Designing a nanobody against a Nif11 domain protein

The surface this nanobody covers is made of helices, loops and a short strand, with hydrophobic side chains lying among several arginines. It belongs to a Nif11 domain-containing protein from an Acidiferrobacteraceae bacterium.

Target sequence: MNVPRAIEFFEHLDSAPELKSQLSSGSSISEIIRIAGDAGFHFSEDDLRGALNKKILDASSLPRPWGWKVARELGLVRSGNN

Starting nanobody: QVQLVESGGSLVQPGGSLRLSCAASGRIDGLKIMGWFRQAPGKEREFVAAIKLEGDDTNYADSAKGRFTLSRDNTKNTVYLQMNSLKPDDTAVYYCAALKLQTDLLWEYYNEYWGQGTQVTVSS

Predicted structure:
């Protein structure tokens, strides 16, 4: 479990525009994890889900432009129109 | 079912102020977060501000810090976005959003709800 390391990756992106540019709204979850790992931030898909959940619980912005898309793909956020 | 109704959008001059309101109704038990996003023509919807409905902690996008204040009344059903020192770049449809916590035996997740949007136009 390495949710804290995934959160550190989110924070690192704020000051790392070259790394941030490698991630887009089209990036796959596995690609995001691989790119983070290449930059020294090792975490699993479950850790990523936990980190996004932590940001949501804190009423914080998710990483742009991919964070909300990934939260939806992981089933963390779903449409409320039942 | 949760319904969100925004109000307060208007045409204002640069430097002006507006107060947006969002009222939540319906099955609102379990709402955890309410906030505001905005979308300018041809752009993606972007985060503006959000507030925790337990404890009132708030967070703002960098573009909003120092100019916008998110608050709510004590009923927990209505949030307000006070927008000061408005600039043309703030022109957008502003959407209220809410996240309602859902519990499965295996998983917790959020249902997202969105309002219809309220137009804010800042121009001379």
């Amino acid at each position: 479990m390495n949710v804290p390391r995934a959160i550190e990756f989110f924070e690192h992106l704020d000051s790392a525009p070259e790394l941030k540019s490698q991630l887009s709204s089209g990036s796959s979850i596995s690609e995001i994890i691989r790119i983070a790992g290449d930059a020294g931030f090792h975490f699993s898909e479950d850790d990523l889900r936990g980190a996004l959940n932590k940001k949501i619980l804190d009423a914080s912005s998710l990483p742009r432009p991919w964070g909300w898309k990934v939260a939806r793909e992981l089933g963390l956020v779903r449409s409320g129109n039942n | 079912q949760v319904q969100l109704v925004e109000s307060g959008g208007s045409l204002v001059q640069p430097g002006g102020s507006l107060r947006l309101s969002c009222a939540a109704s319906g099955r609102i038990d379990g709402l955890k977060i309410m906030g505001w996003f905005r979308q300018a023509p041809g752009k993606e919807r972007e985060f503006v501000a959000a507030i925790k409905l337990e404890g009132d902690d708030t967070n703002y996008a960098d573009s909003a810090k120092g100019r916008f204040t998110l608050s709510r009344d004590n009923t927990k059903n209505t949030v307000y976005l006070q927008m000061n020192s408005l600039k043309p770049d703030d022109t957008a449809v502003y959407y209220c959003a809410a996240l309602k916590l859902q519990t499965d035996l295996l998983w917790e997740y959020y249902n997202e709800y969105w309002g219809q949007g309220t137009q804010v136009t800042v121009s001379s």

All complexes here are computer models, and all binding outcomes are predicted from them rather than measured. Each step alters the template, meaning the best binder so far, and is compared with it. Numbering is sequential along each chain and follows no antibody scheme.

Step 1. Q: In the binder's CDR3 loop, Asn111 and Tyr113 both rest against target Gly80. How would you characterise binding after changing asparagine 111 to glutamate and tyrosine 113 to leucine?
A: Greatly impaired, by prediction, so the template stays. No reliable pose emerges, and neither replacement can be blamed alone.

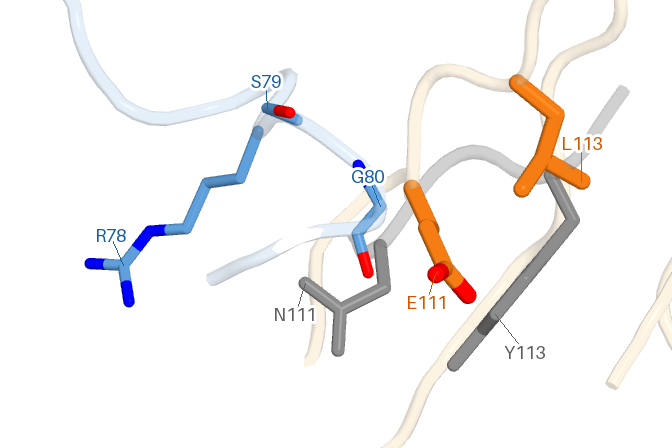
Asparagine 111 to glutamate and tyrosine 113 to leucine near target Arg78, Ser79 and Gly80, with old side chains gray, new ones orange and target residues blue. Throughout, dashed lines are the polar contacts of just the one model drawn; the discussion ignores those that don't recur across predictions.

Step 2. Q: Binder Glu112, in CDR3, forms a salt bridge with target Arg72, touches Val77 and pairs its backbone with Arg78 and Gly80. Is glutamate 112 to isoleucine better, worse or a tie?
A: Far worse in the model. Isoleucine keeps the backbone pairing and Val77 contact, so the missing salt bridge is the likely cause, although neighbouring contacts also shift.

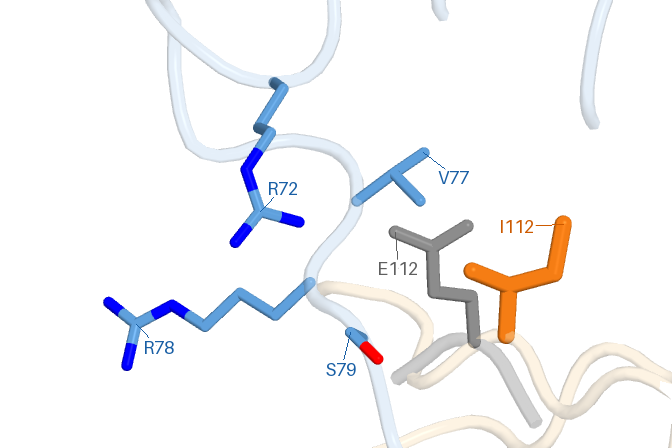
Glutamate 112 to isoleucine, with target Arg72, Val77 and Arg78.

Step 3. Q: What consequence does asparagine 111 to glutamine, beside target Gly80, have for binding?
A: Predicted binding becomes much weaker, with no dependable pose. The amide is retained but reaches one carbon further, which suggests that length matters here.

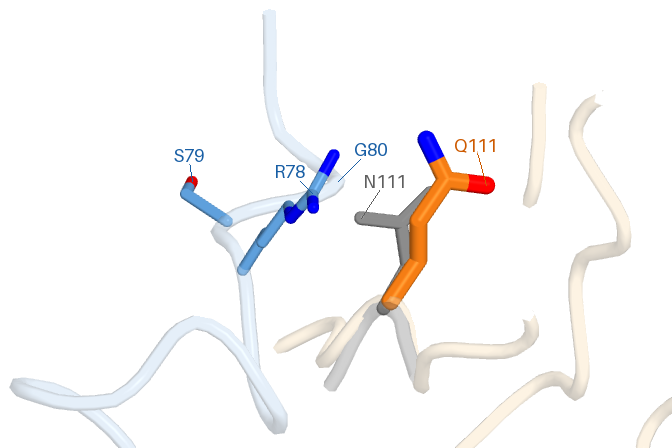
Asparagine 111 to glutamine, with target Arg78, Ser79 and Gly80.

Step 4. Q: Binder Trp107, in CDR3, lies against target Arg49. How does binding fare with tryptophan 107 to glutamate?
A: It is predicted to improve, and this variant becomes the template. Glu107 trades that contact for a salt bridge with target Arg78. A negative charge plausibly suits this arginine-rich patch.

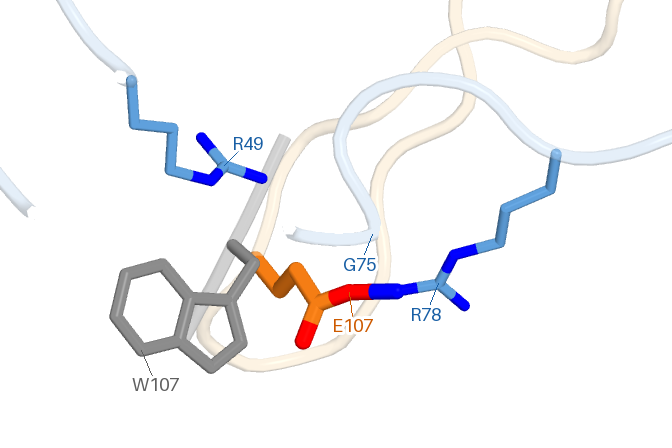
Tryptophan 107 to glutamate, with target Arg49, Gly75 and Arg78.

Step 5. Q: In CDR3, Leu99 touches target Trp68, while Glu112 pairs with target Arg72. Which tag fits leucine 99 to valine plus glutamate 112 to glutamine: better, worse or tie?
A: Far worse, as computed, and the binder cannot be placed with confidence. Losing the charge would fit step 2, but the shorter valine may contribute.

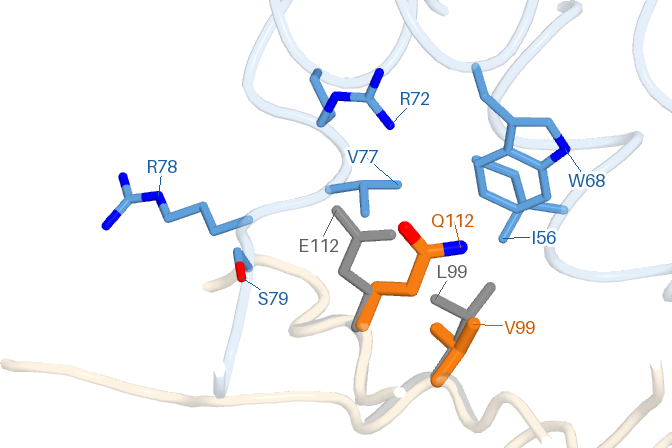
Leucine 99 to valine and glutamate 112 to glutamine, with target Ile56, Trp68, Arg72 and Val77.

Step 6. Q: Binder Glu112 and Tyr113 meet target Arg72 and Gly80, respectively. What follows from changing glutamate 112 to histidine and tyrosine 113 to glutamine?
A: Binding is expected to become much weaker. No trustworthy pose is found, and the loss of the acid cannot be separated from that of the tyrosine ring.

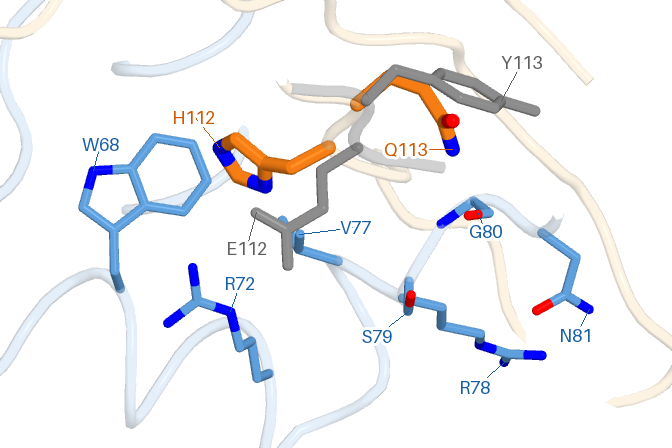
Glutamate 112 to histidine and tyrosine 113 to glutamine, laid onto the template's pose near target Arg72, Val77 and Gly80.

Step 7. Q: Binder Ile33, in CDR1, sits against target Ala59. How would you describe the outcome of isoleucine 33 to lysine?
A: Severely impaired binding in the model. Lysine only grazes target Ile56, Asp58 and Ser60. Among other shifts, the binder's framework loses the Phe37 contact with target Trp68 and the Glu46 salt bridge to target Arg64. A long, charged chain probably fits this nonpolar spot poorly.

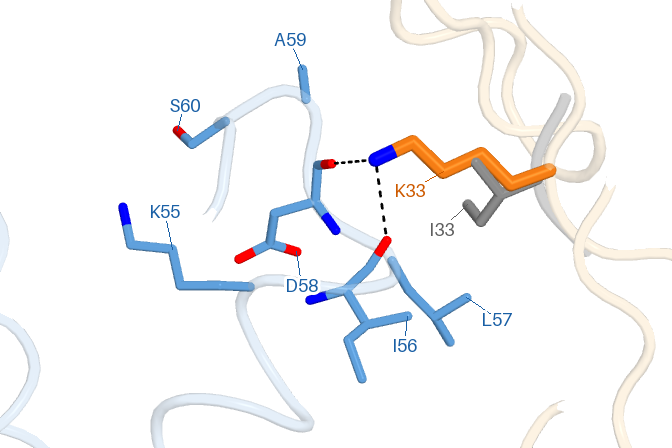
Isoleucine 33 to lysine, with target Ile56, Asp58, Ala59 and Ser60.

Step 8. Q: Binder Leu99 contacts target Trp68. Does leucine 99 to tyrosine come out better, worse or level?
A: Worse, by prediction. Tyrosine still meets Trp68, so the contacts do not explain the decline.

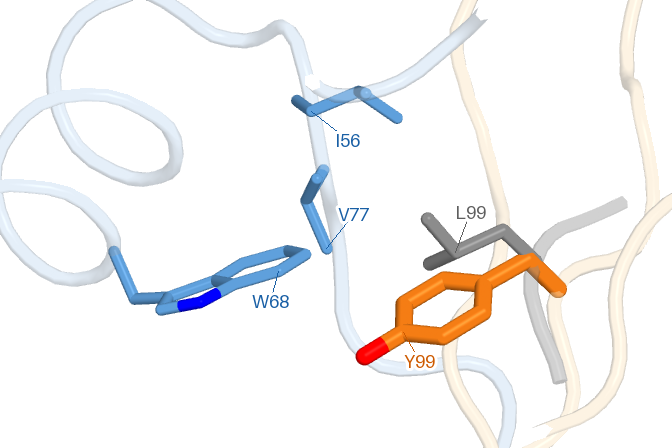
Leucine 99 to tyrosine, with target Ile56, Trp68 and Val77.

Step 9. Q: Binder Tyr113 leans on target Gly80. What does tyrosine 113 to aspartate do to binding?
A: Computed binding becomes much weaker. Aspartate still touches Gly80, and contacts even appear elsewhere, so they offer no clear explanation. Perhaps a broad ring covers glycine's exposed backbone better than a small acid does.

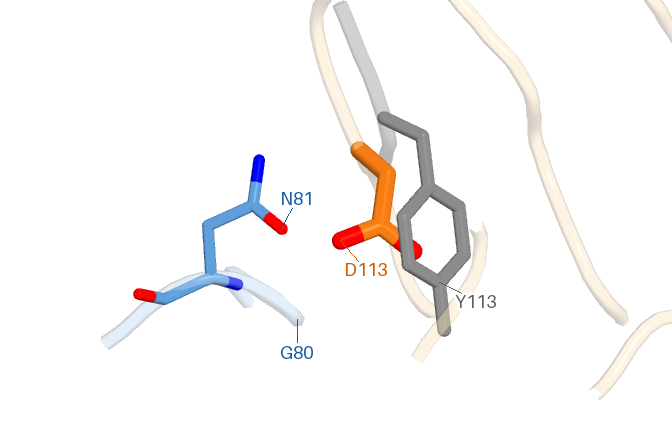
Tyrosine 113 to aspartate, with target Gly80 and Asn81.

Step 10. Q: In CDR3, Tyr109 lies against target Leu76 and Arg78. Its neighbour Tyr110 hydrogen-bonds to target Asn53, touches Ile56 and Leu76, and pairs its backbone with Leu76 and Arg78. How would you characterise tyrosine 109 to tryptophan together with tyrosine 110 to phenylalanine?
A: Predicted binding improves, and both replacements enter the template. Trp109 keeps the same partners, while Phe110 gives up the Asn53 bond, keeps the rest and adds target Leu57. Dropping the hydroxyl may suit this hydrophobic patch, but neither replacement is tested alone.

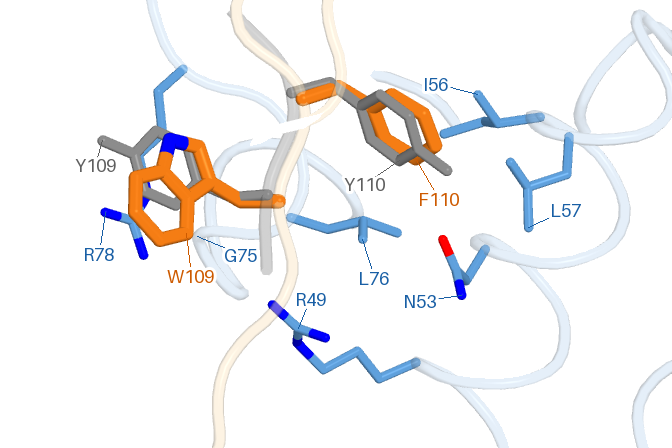
Tyrosine 109 to tryptophan and tyrosine 110 to phenylalanine, with target Asn53, Ile56, Leu57, Leu76 and Arg78.

Step 11. Q: Binder Asn59, in CDR2, hydrogen-bonds to the backbone of target Asp58 and Ala59 and touches Ala59 and Ser60. Is asparagine 59 to leucine better, worse or a tie?
A: Worse, as modelled. Leucine contacts target Ser60 and Ser61 but cannot supply the amide's hydrogen bonds, the probable cost. Framework contacts with target Ser61, Arg64 and Trp68 also disappear.

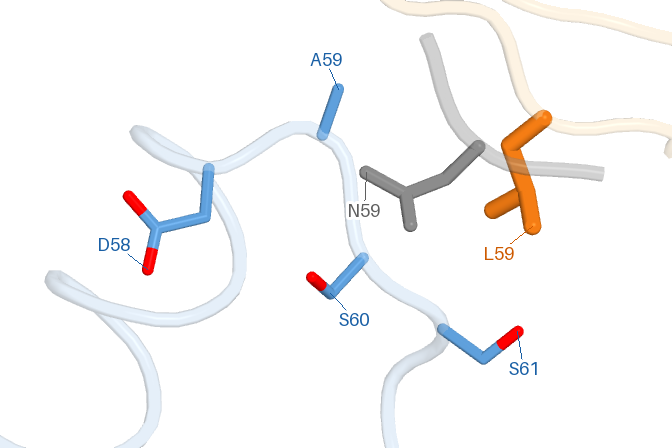
Asparagine 59 to leucine, with target Asp58, Ala59, Ser60 and Ser61.

Step 12. Q: Binder Asn111 adjoins target Gly80. What is the consequence of asparagine 111 to aspartate?
A: Essentially none for predicted binding, and the template keeps asparagine. Aspartate holds the Gly80 contact. Set beside the glutamine result, this suggests that size matters more here than charge.

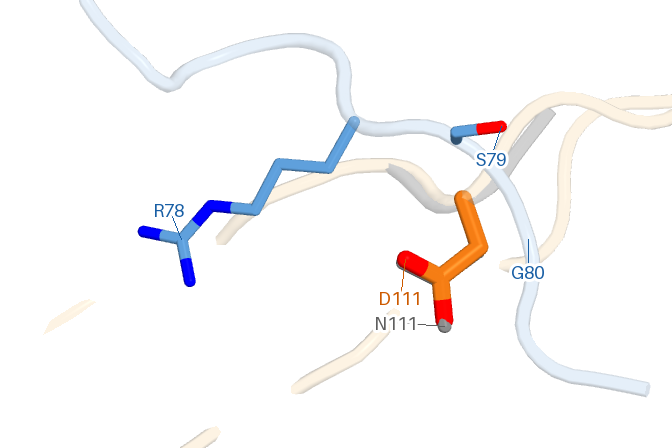
Asparagine 111 to aspartate, with target Arg78, Ser79 and Gly80.

Step 13. Q: Binder Trp109 rests on target Leu76 and Arg78. How does binding fare with tryptophan 109 to glutamate?
A: It is predicted to suffer greatly, and no convincing pose remains. Despite the nearby arginine, an acid apparently cannot stand in for the ring's broad packing surface.

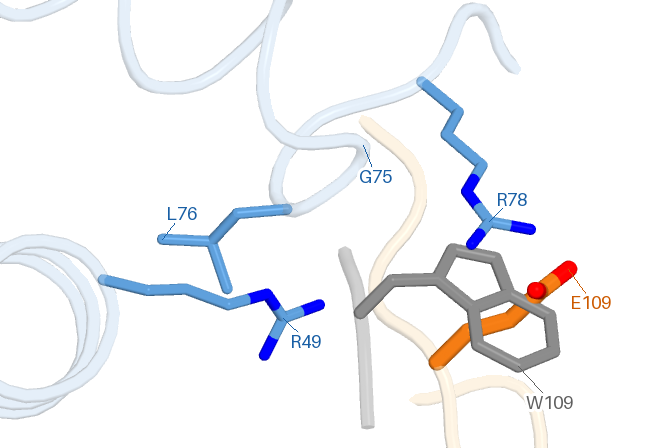
Tryptophan 109 to glutamate, laid onto the template's pose near target Arg49, Leu76 and Arg78.

Step 14. Q: Binder Tyr113 covers target Gly80. Would you tag tyrosine 113 to isoleucine as better, worse or a tie?
A: Far worse, by computation. Isoleucine scarcely reaches Gly80, and binder Phe47 loses contact with target Ser61. Hydrophobicity alone seems insufficient, which again points to the flat ring.

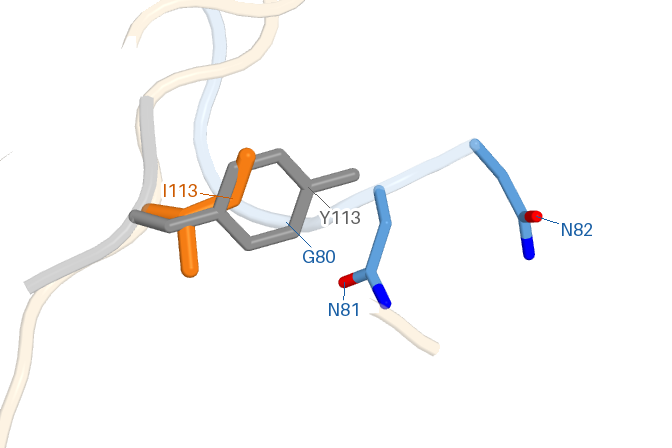
Tyrosine 113 to isoleucine, with target Gly80, Asn81 and Asn82.

Step 15. Q: Binder Phe110 nestles against target Ile56, Leu57 and Leu76 while its backbone pairs with the target's. What effect does phenylalanine 110 to serine have?
A: Modelled binding becomes much weaker, and the pose is uncertain. Small, polar serine presumably leaves the hydrophobic patch uncovered.

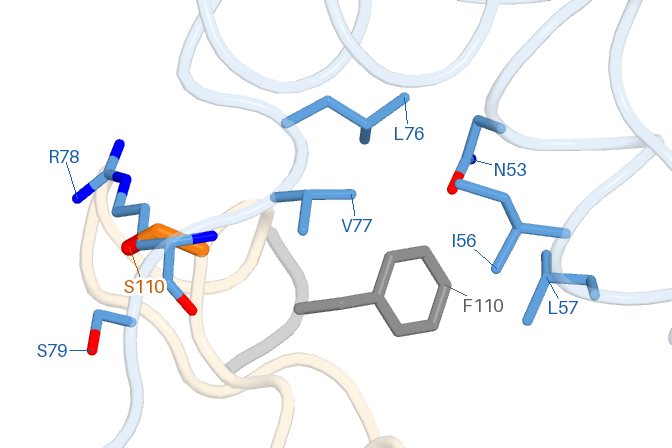
Phenylalanine 110 to serine, laid onto the template's pose near target Ile56, Leu57 and Leu76.

Step 16. Q: Binder Glu112 reaches target Arg72 from beside the target's strand. How would you characterise glutamate 112 to asparagine?
A: Sharply impaired binding is predicted. Like isoleucine, asparagine keeps the backbone pairing and the contact with target Val77 but loses the salt bridge, which again implicates charge. Nearby CDR3 contacts with target Arg49 and Leu76 go too.

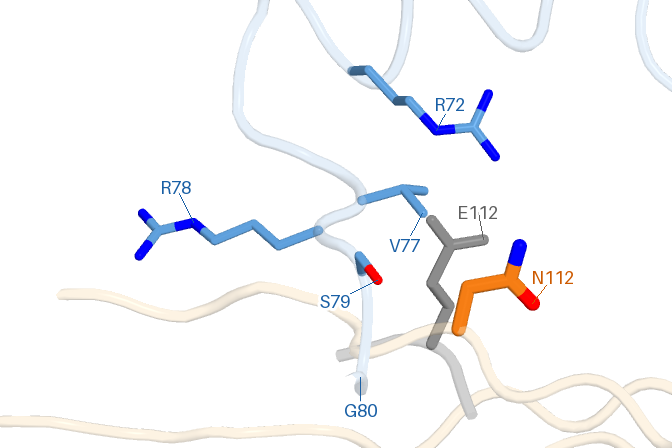
Glutamate 112 to asparagine, with target Arg72, Val77, Arg78 and Gly80.

Step 17. Q: In this template, Ile33 touches target Leu57 as well as Ala59. Is isoleucine 33 to alanine better, worse or level?
A: Far worse in the prediction. Alanine only brushes Ala59. Together with the lysine result, this suggests a need for nonpolar bulk.

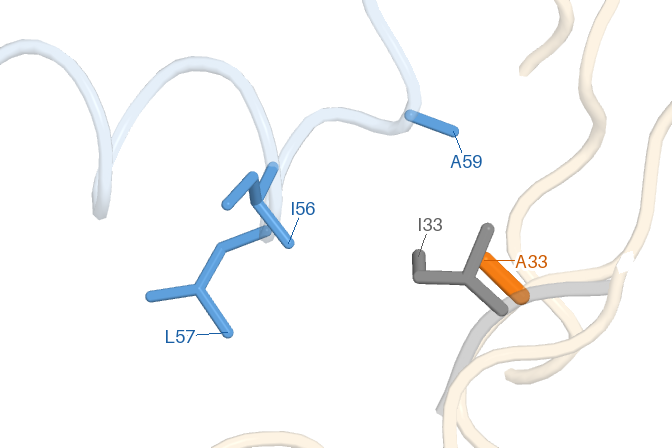
Isoleucine 33 to alanine, with target Ile56, Leu57 and Ala59.

Step 18. Q: In CDR3, the backbone of Glu108 hydrogen-bonds to target Arg49, and Asn111 touches target Gly80. What follows from glutamate 108 to serine plus asparagine 111 to aspartate?
A: Expected binding is about unchanged, and the template stays. Both contacts persist, and a bond made through the backbone plausibly depends little on the side chain.

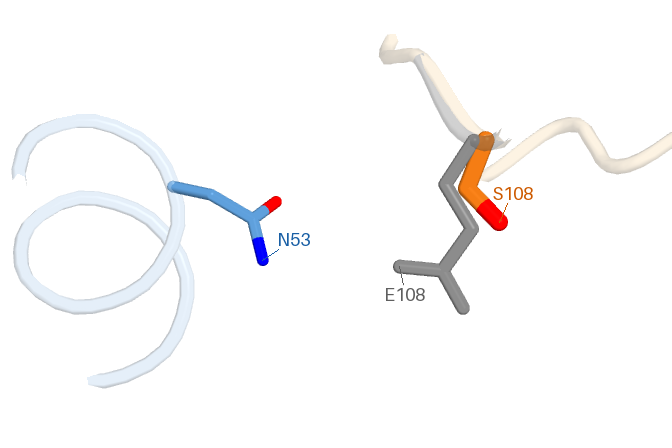
Glutamate 108 to serine, with target Asn53.

Step 19. Q: Binder Trp109 lies across target Leu76 and Arg78. How would you describe binding after tryptophan 109 to phenylalanine?
A: Roughly unchanged in the model, so tryptophan is kept. Phenylalanine meets the same partners, and binder Glu107 gains a salt bridge with target Arg49. A smaller aromatic ring appears sufficient.

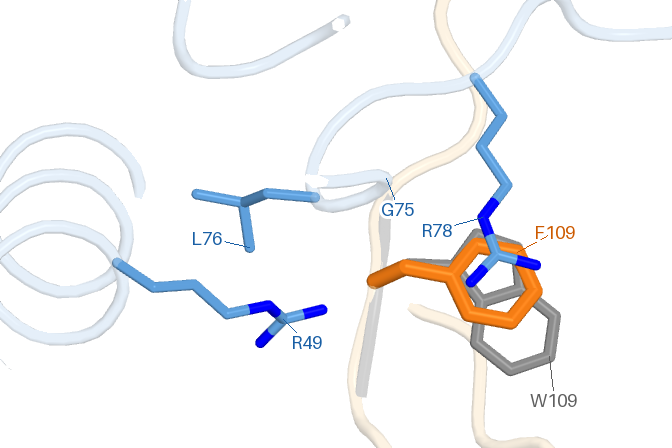
Tryptophan 109 to phenylalanine, with target Arg49, Leu76 and Arg78.

The best design is the template from step 10, predicted to bind far better than the start. It carries tryptophan 107 to glutamate, tyrosine 109 to tryptophan and tyrosine 110 to phenylalanine.

Final nanobody: QVQLVESGGSLVQPGGSLRLSCAASGRIDGLKIMGWFRQAPGKEREFVAAIKLEGDDTNYADSAKGRFTLSRDNTKNTVYLQMNSLKPDDTAVYYCAALKLQTDLLEEWFNEYWGQGTQVTVSS

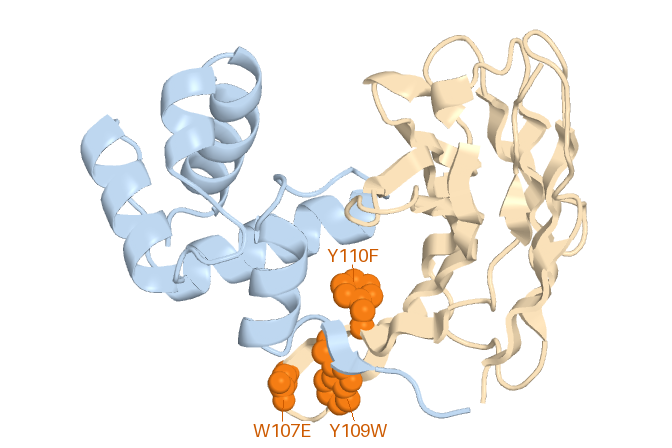
The whole final complex, with the target pale blue, the binder pale orange and side chains that differ from the start as orange spheres.

What, then, does this target want from a binder? The predictions favour a CDR3 that pairs its backbone with the target's strand and places glutamates at binder positions 107 and 112, facing target Arg78 and Arg72. They favour aromatic rings at 109, against target Leu76 and Arg78; at 110, against target Ile56, Leu57 and Leu76; and at 113, over target Gly80. Binder position 111 accepts a short asparagine or aspartate, and 108 appears to tolerate serine. Elsewhere on the binder, they prefer nonpolar Ile33, hydrogen-bonding Asn59, and leucine over tyrosine at 99.

The models argue against removing the charge at 112, lengthening 111, giving up those rings, making 59 nonpolar, or putting a tiny or positively charged residue at 33. Even among so many arginines, an added acid is favoured only where it finds a partner without sacrificing packing that the interface needs.